# Reviewing a nanobody against a fungal Tudor domain-containing protein

A tryptophan, with its broad aromatic ring system, is the landmark of this site on a Tudor domain-containing protein from Dacrymycetaceae. The binder is a 115-residue nanobody (VHH). Every structure and outcome here comes from computation, with no assay behind it.

Target sequence: MVTVFRKDEPVLYRTDDGKFWVGAIKEYRKSSVVGGDLLYTLSFPDGTTLGSVPYSSLWVYDKRIAVQQGSPPGAQ

Starting nanobody: EVQLVESGGGLVQTGDSLRLSCAASGSISSADEVAWFRQAPGKQRELVARVIRDGSIDYADFAKVRFTISRDTAKQTVYLQMSSLRPEDTAVYYCAVFRGRRGYWGQGTQVTVSS

This is the structural model for those sequences.
Amino acid sequence: MVTVFRKDEPVLYRTDDGKFWVGAIKEYRKSSVVGGDLLYTLSFPDGTTLGSVPYSSLWVYDKRIAVQQGSPPGAQ
Amino acid sequence: EVQLVESGGGLVQTGDSLRLSCAASGSISSADEVAWFRQAPGKQRELVARVIRDGSIDYADFAKVRFTISRDTAKQTVYLQMSSLRPEDTAVYYCAVFRGRRGYWGQGTQVTVSS
Repeated sequence: MVTVFRKDEPVLYRTDDGKFWVGAIKEYRKSSVVGGDLLYTLSFPDGTTLGSVPYSSLWVYDKRIAVQQGSPPGAQ
Repeated sequence: EVQLVESGGGLVQTGDSLRLSCAASGSISSADEVAWFRQAPGKQRELVARVIRDGSIDYADFAKVRFTISRDTAKQTVYLQMSSLRPEDTAVYYCAVFRGRRGYWGQGTQVTVSS
């Protein structure tokens, strides 16, 4: 079962340490590997973006969950 | 949809231990993640500990030494063993199961740690 993240709606991005950031889907593309996840570009409230984000790092937005301020490491 | 019921919270003293349990109505073995979060007054829910599908476990910094997450997939139950409790651990503790990129939450169980 695959949840589709829609462009411009809020999404939770999760880093390897389990911290959450809030962003929005800017765009996505199909991975070139067979059976691979979609790859996403996220935008963040400070205007930065983060590309090639895997589906596994994305979660449905939930306002109850604590999020970090700003943008995650690697956002440009 | 998964229904979750937490139990085991209570009023304890600094230094005490508690074991929280979370009974799930659906299979947790197929979940992307099972986790404990906590919410102190005036704050949002913060991660305490999680188990990912591949069996990897992550803990928040405050929990790494003092808390242990585990699960019993035969009983559809998730546990949080808490030791060396401190007043700052006072919070409502929520069990969460993540499936389909969304979280399912229990009602929470109150843990209050007095000095």

Numbering runs sequentially along each chain and follows no antibody scheme. The tryptophan is the target's W59, which the binder initially meets with D32 in CDR1 and with F98 and R101 in CDR3. Elsewhere, the binder's E33 forms a salt bridge with the target's R14, and framework residues Q44 and R45 run alongside the target's loop from K63 to A66. Each round alters the current lead, meaning the best design so far, and is judged against it.

## Round 1: F98->K

With F98->K in place, the binder is predicted to underperform the current lead. The original CDR3 phenylalanine rests against the target's W59, whereas the lysine variant cannot be placed reliably on the target. A flexible, positively charged side chain may be a poor fit for this spot beside the ring. F98 stays.

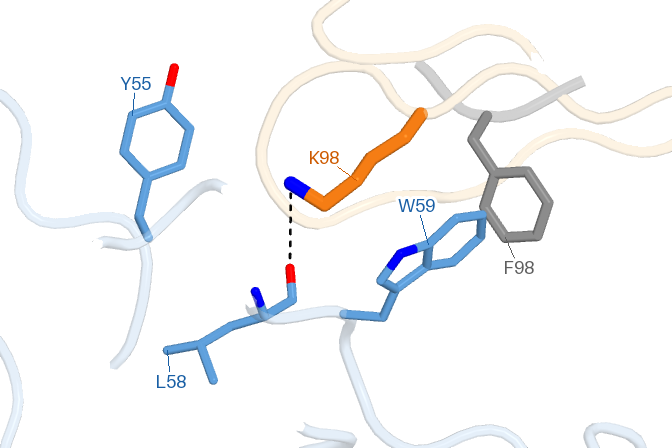
F98->K near the target's Y55, L58 and W59, with the old side chain in gray, the new one in orange and target residues in blue. In every panel, a dashed line is a polar contact in that particular model; only those that persist from model to model count as bonds in the text.

## Round 2: F98->M/G100->P/R101->W

Against the target, the F98->M/G100->P/R101->W form performs worse in the prediction than the current lead. Its binding position is uncertain, so only the old contacts are informative. Besides F98's contact with the target's W59, the backbone of G100 hydrogen-bonds to the target's T3, and R101 to the target's backbone at Y55, S56, L58 and V60. Any of these CDR3 changes could be responsible, and none is kept.

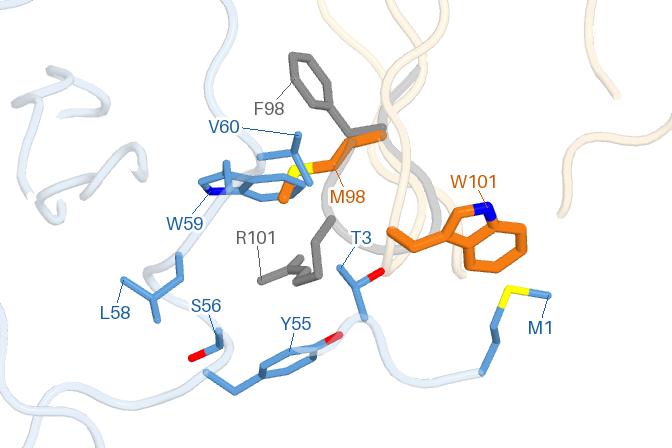
R101->W and F98->M, laid onto the earlier pose, near the target's T3, Y55, W59 and V60.

## Round 3: G100->N

Once G100->N is in the sequence, predicted affinity is lower. The glycine's backbone bonds to the target's T3, but no dependable arrangement emerges for the asparagine variant. Asparagine can offer the same backbone groups, so the contacts do not explain the loss. G100 remains.

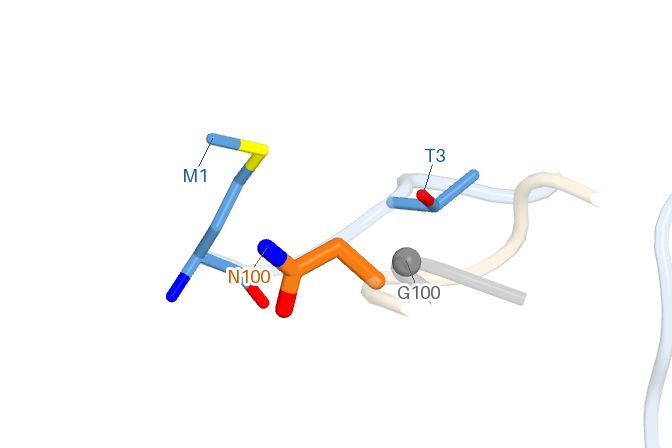
G100->N, laid onto the earlier pose, beside the target's M1 and T3.

## Round 4: R101->K

R101->K likely makes the nanobody a looser binder than the current lead, according to the model. The arginine lies against the target's T3, F5, Y55, S56 and W59 while bonding to the nearby backbone. Lysine preserves the charge, yet leaves the complex poorly defined. In this background, arginine's flat guanidinium group, which can donate hydrogen bonds in several directions, may matter beyond its charge. R101 stays.

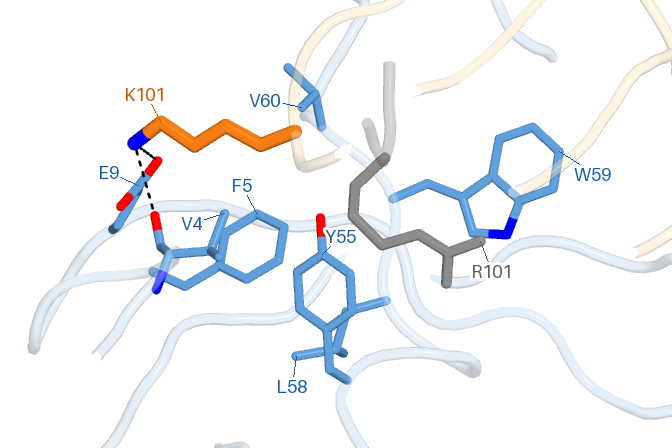
R101->K among the target's F5, E9, Y55, L58, W59 and V60.

## Round 5: R101->F

If we introduce R101->F, the prediction is much looser binding. The model finds no convincing placement for this variant. Phenylalanine could in principle sit among the target's aromatic F5, Y55 and W59, but its side chain cannot hydrogen-bond to backbone carbonyls. That suggests this CDR3 position needs a polar tip, and the change is dropped.

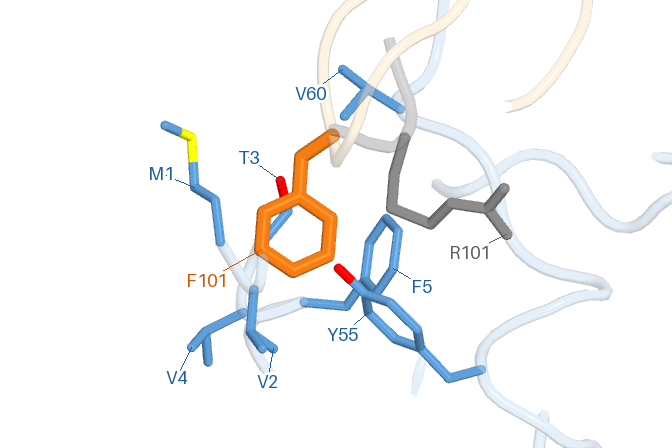
R101->F, laid onto the earlier pose, near the target's T3, F5, Y55 and V60.

## Round 6: R102->Y

Under R102->Y, the computed affinity moves downward. This CDR3 arginine leans on the target's V60, and with tyrosine the docking becomes uncertain. An aromatic ring is ordinarily a reasonable partner for valine, so that contact gives no clear reason for the decline. The lead keeps R102.

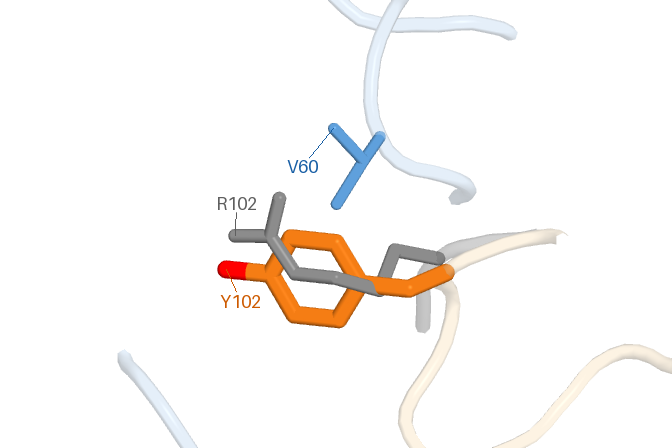
R102->Y beside the target's V60.

## Round 7: F98->P

With F98->P in place, the binder is expected to match the current lead. Proline still touches the target's W59, but the nanobody shifts. Its A35 and F37 now reach W59, and F37 also meets the target's I65, while its R101 loses packing against the target's T3, F5 and Y55. The gains and losses appear to balance, so position 98 need not be aromatic. The lead is unchanged.

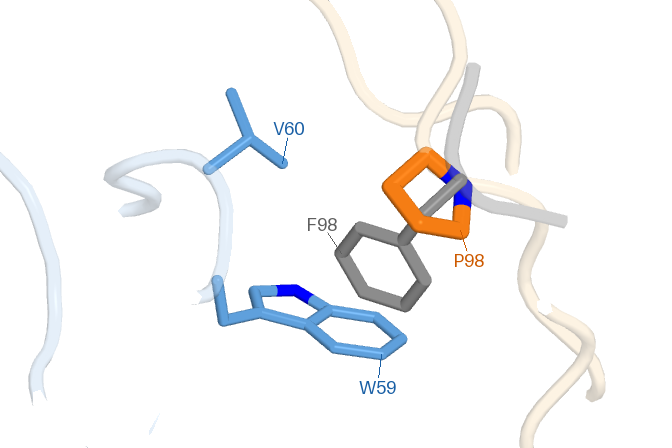
F98->P near the target's W59 and V60, with the old binder laid onto the new pose.

## Round 8: D32->N

Against the target, the D32->N form is predicted to perform far worse than the current lead. The CDR1 aspartate sits against the target's W59, and the asparagine variant has no trustworthy bound structure. The side chains are similar in shape, which points to charge or hydrogen bonding, but D32 has no salt bridge with the target. The contacts leave this large drop unexplained, and D32 stays.

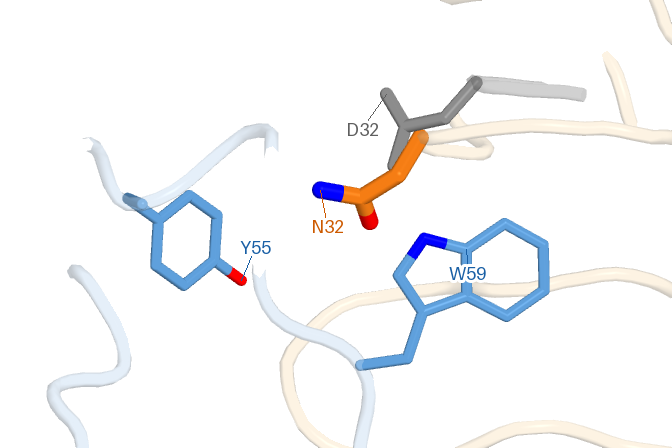
D32->N near the target's Y55 and W59.

## Round 9: R101->T

Once R101->T is in the sequence, modelled affinity is much lower. Here too, the binder's position is unresolved. Threonine is polar but short and branched, and probably cannot stretch past the target's F5 and W59 to the backbone at Y55, S56 and L58 as arginine does. Together with round 5, this suggests a need for both reach and hydrogen bond donors. The change is discarded.

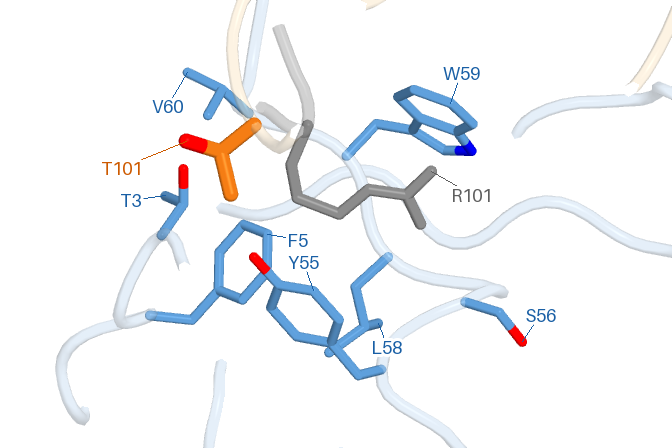
R101->T, laid onto the earlier pose, among the target's F5, Y55, S56, L58 and W59.

## Round 10: G100->N/R101->K/R102->Y

G100->N/R101->K/R102->Y likely gives a looser binder than the current lead in the model. This stretch of CDR3 normally spans the target's T3, Y55, W59 and V60, and the altered version yields no reliable complex. Each change is unfavorable alone, and combining them brings no rescue. The starting design still leads.

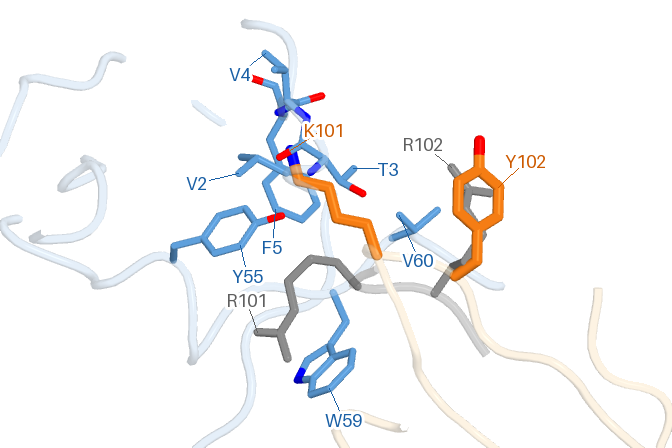
R101->K and R102->Y, laid onto the earlier pose, near the target's T3, F5, Y55, W59 and V60.

## Round 11: D58->N

If we introduce D58->N, we see tighter predicted binding. The binder's D58, in CDR2, only grazes the target's D16, whereas the asparagine settles against the target's D17. Both target residues are acidic, so removing a negative charge plausibly relieves repulsion while preserving size and polarity. This variant becomes the current lead.

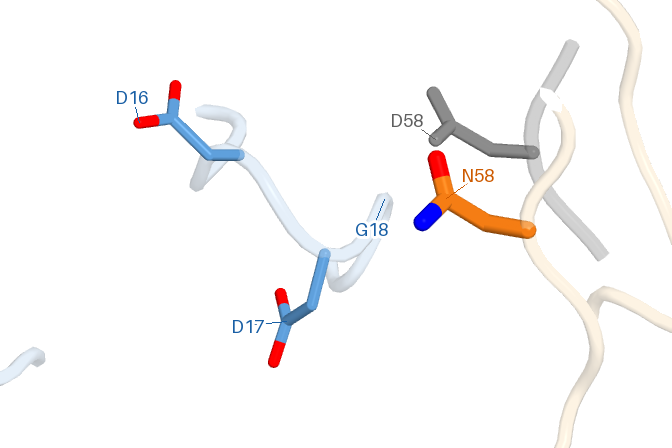
D58->N beside the target's D16, D17 and G18.

## Round 12: G100->N/R101->K/R102->Y

Under G100->N/R101->K/R102->Y, now added to the N58 design, predicted affinity moves downward. This time the contacts can be read. N100 retains the backbone bond to the target's T3, Y102 still meets the target's V60, and K101 preserves arginine's hydrogen bonds to the target backbone.

However, K101 packs only against the target's Y55, giving up T3, F5, S56 and W59, and the binder's F98 loses a contact it has in the lead with the target's F20. Thinner packing may account for the decline, though no single change can be blamed. None is carried forward.

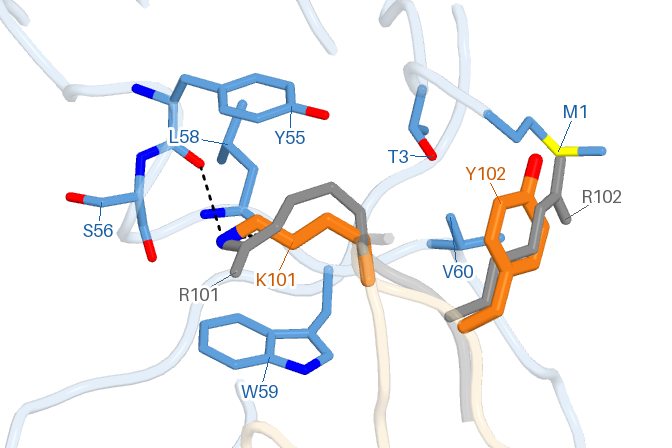
R101->K and R102->Y near the target's T3, Y55, S56, L58, W59 and V60.

## Round 13: G103->P

With G103->P in place, the binder is predicted to outperform the current lead. The CDR3 glycine has no consistent contact, while proline's ring rests against the target's D62. Proline also restricts the backbone, which may help hold the loop in shape. These benefits seem to outweigh a lost contact between the binder's R50 and the target's G18. The new lead carries N58 and P103.

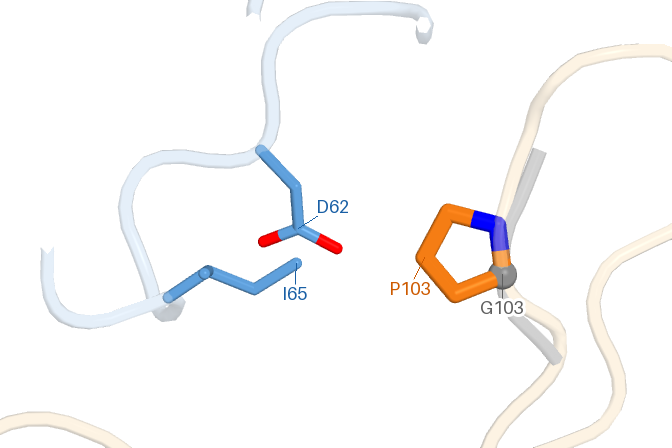
G103->P near the target's D62 and I65.

## Round 14: R102->Y

Against the target, the R102->Y form of this newer lead performs worse in the model. Arginine and tyrosine both lie against the target's V60, so the contacts do not reveal why. The result does agree with round 6, making the preference for arginine consistent across backgrounds. R102 stays.

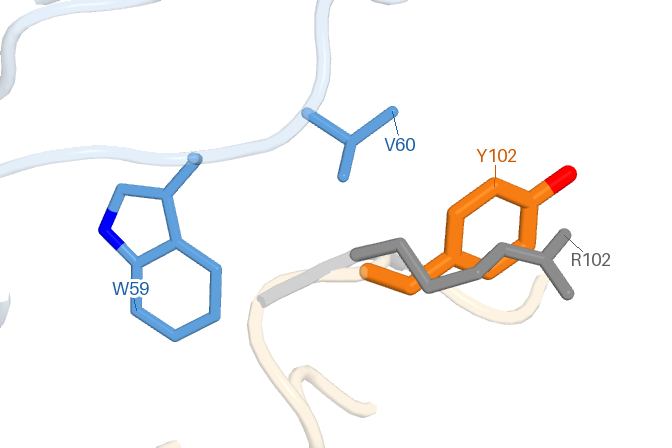
R102->Y beside the target's W59 and V60.

## Round 15: I52->R/G100->N/R101->K

Once I52->R/G100->N/R101->K is in the sequence, predicted affinity is essentially unchanged. In CDR2, where isoleucine has no steady partner, R52 forms a salt bridge and a hydrogen bond with the target's D16. N100 restores a backbone bond to the target's T3 that the lead lacks, and K101 reproduces arginine's contacts while also touching T3.

The binder's F98 trades the target's F20 for I65, and its Q44 loses packing against the target's R64. Lysine can evidently serve at position 101 in this combination, but the set offers no net gain and is not adopted.

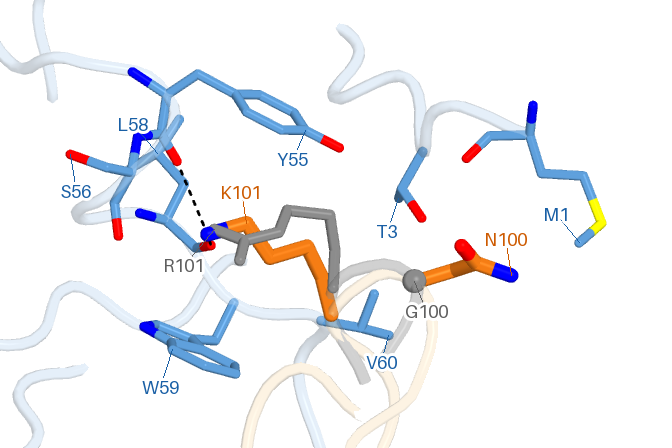
R101->K and G100->N near the target's T3, Y55, S56, L58, W59 and V60.

## Round 16: E33->I/R50->V/R101->M

E33->I/R50->V/R101->M likely makes a far looser binder than the current lead, by the prediction. No credible complex is obtained. Hydrophobic side chains replace E33, which pairs with the target's R14, R50, which bonds to the target's backbone at D16, and R101, which bonds to the backbone around Y55. Removing so much polar anchoring at once is a plausible cause, although the individual costs are unknown. All are dropped.

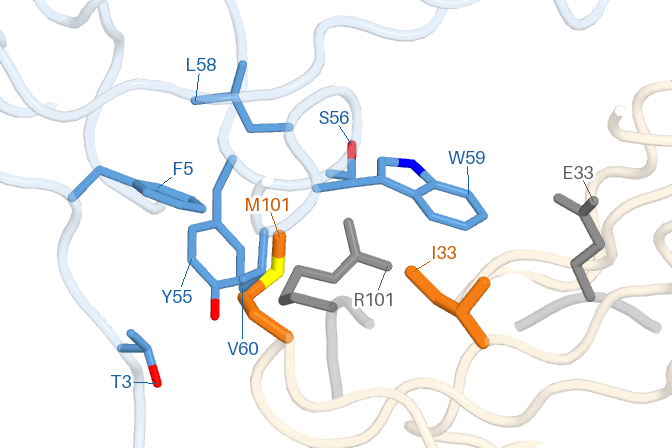
R101->M and E33->I, with the target's F5, Y55, S56, L58 and W59.

## Round 17: I52->R

If we introduce I52->R alone, modelled binding holds steady. The isoleucine has no lasting contact, and the arginine merely brushes the target's D16, without the salt bridge seen in round 15. A complementary charge nearby does not guarantee a stable pairing. The lead keeps I52.

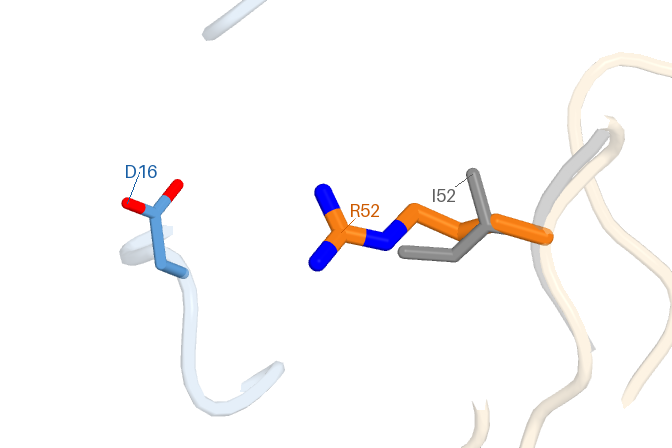
I52->R near the target's D16.

## Round 18: R99->L

Under R99->L, computed affinity does not move appreciably. Neither side chain consistently touches the target, which probably explains why this CDR3 position tolerates a switch from charged to hydrophobic. R99 is retained.

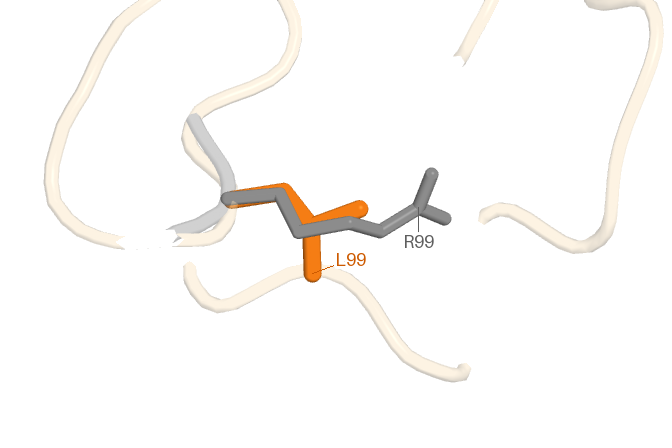
R99->L, with no target residue close enough to be drawn.

## Round 19: R50->L/F98->Q/P103->T

With R50->L/F98->Q/P103->T in place, the binder is predicted to outperform the current lead. The nanobody shifts, and every new side chain touches the target's W59. In CDR2, L50 gives up arginine's bond to the target's D16 backbone but keeps contact with the target's R14, now without a like charge beside it. In CDR3, Q98 hydrogen-bonds to the target's Y55 and to its backbone at L58 and V60, which phenylalanine's side chain cannot do. T103 meets W59 where proline met the target's D62.

The binder's F37 also reaches W59, its L47 gains the target's F20, and its E33 moves against the target's Y55. Lost are the binder's D32 contact with W59, E33's salt bridge to R14 and R101's bond to the Y55 backbone. Fuller enclosure of the tryptophan and less repulsion may explain the gain, but the changes share the credit. All are kept.

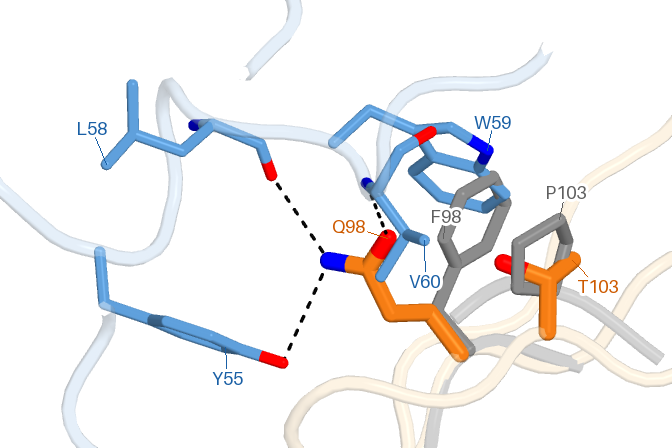
F98->Q and P103->T near the target's Y55, L58, W59 and V60, with the old binder laid onto the new pose.

## The resulting design

The best design overall is that of round 19, which differs from the start by R50->L/D58->N/F98->Q/G103->T. It is predicted to bind far better than the starting nanobody, with a confidently modelled interface.

Final nanobody: EVQLVESGGGLVQTGDSLRLSCAASGSISSADEVAWFRQAPGKQRELVALVIRDGSINYADFAKVRFTISRDTAKQTVYLQMSSLRPEDTAVYYCAVQRGRRTYWGQGTQVTVSS

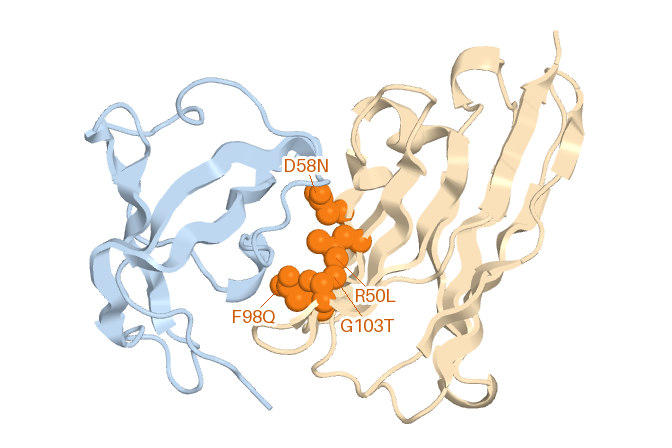
The whole final complex, with the target in pale blue, the binder in pale orange and side chains that differ from the start as orange spheres.

## What this target wants

The predictions favor surrounding the target's W59 with uncharged side chains, here the binder's A35, F37, L50, A96, Q98 and T103. At position 98, glutamine's amide also engages the target's Y55 and exposed backbone. L50, Q98 and T103 are supported only as a set.

Near the target's R14, D16 and D17, the models favor a neutral polar residue at binder position 58, where asparagine ends up hydrogen-bonding to R14 and the D16 backbone. The framework matters throughout: the binder's Q44 and R45 bond to the target's K63 to A66 backbone, and its F37, L47 and W105 provide hydrophobic cover around the target's F20 and I65.

Binder position 101 appears to need a long, positively charged side chain. Arginine is the safest choice, and in the final arrangement it lies against the target's V4 and F5 and forms a salt bridge with E9.

The predictions argue against phenylalanine or threonine at binder position 101, tyrosine at 102 and stripping several polar anchors together. Lysine at 98 and asparagine at 32 or 100 also hurt when introduced alone into the starting design, though those results may depend on its pose. Arginine at 52 and leucine at 99 bring no predicted benefit.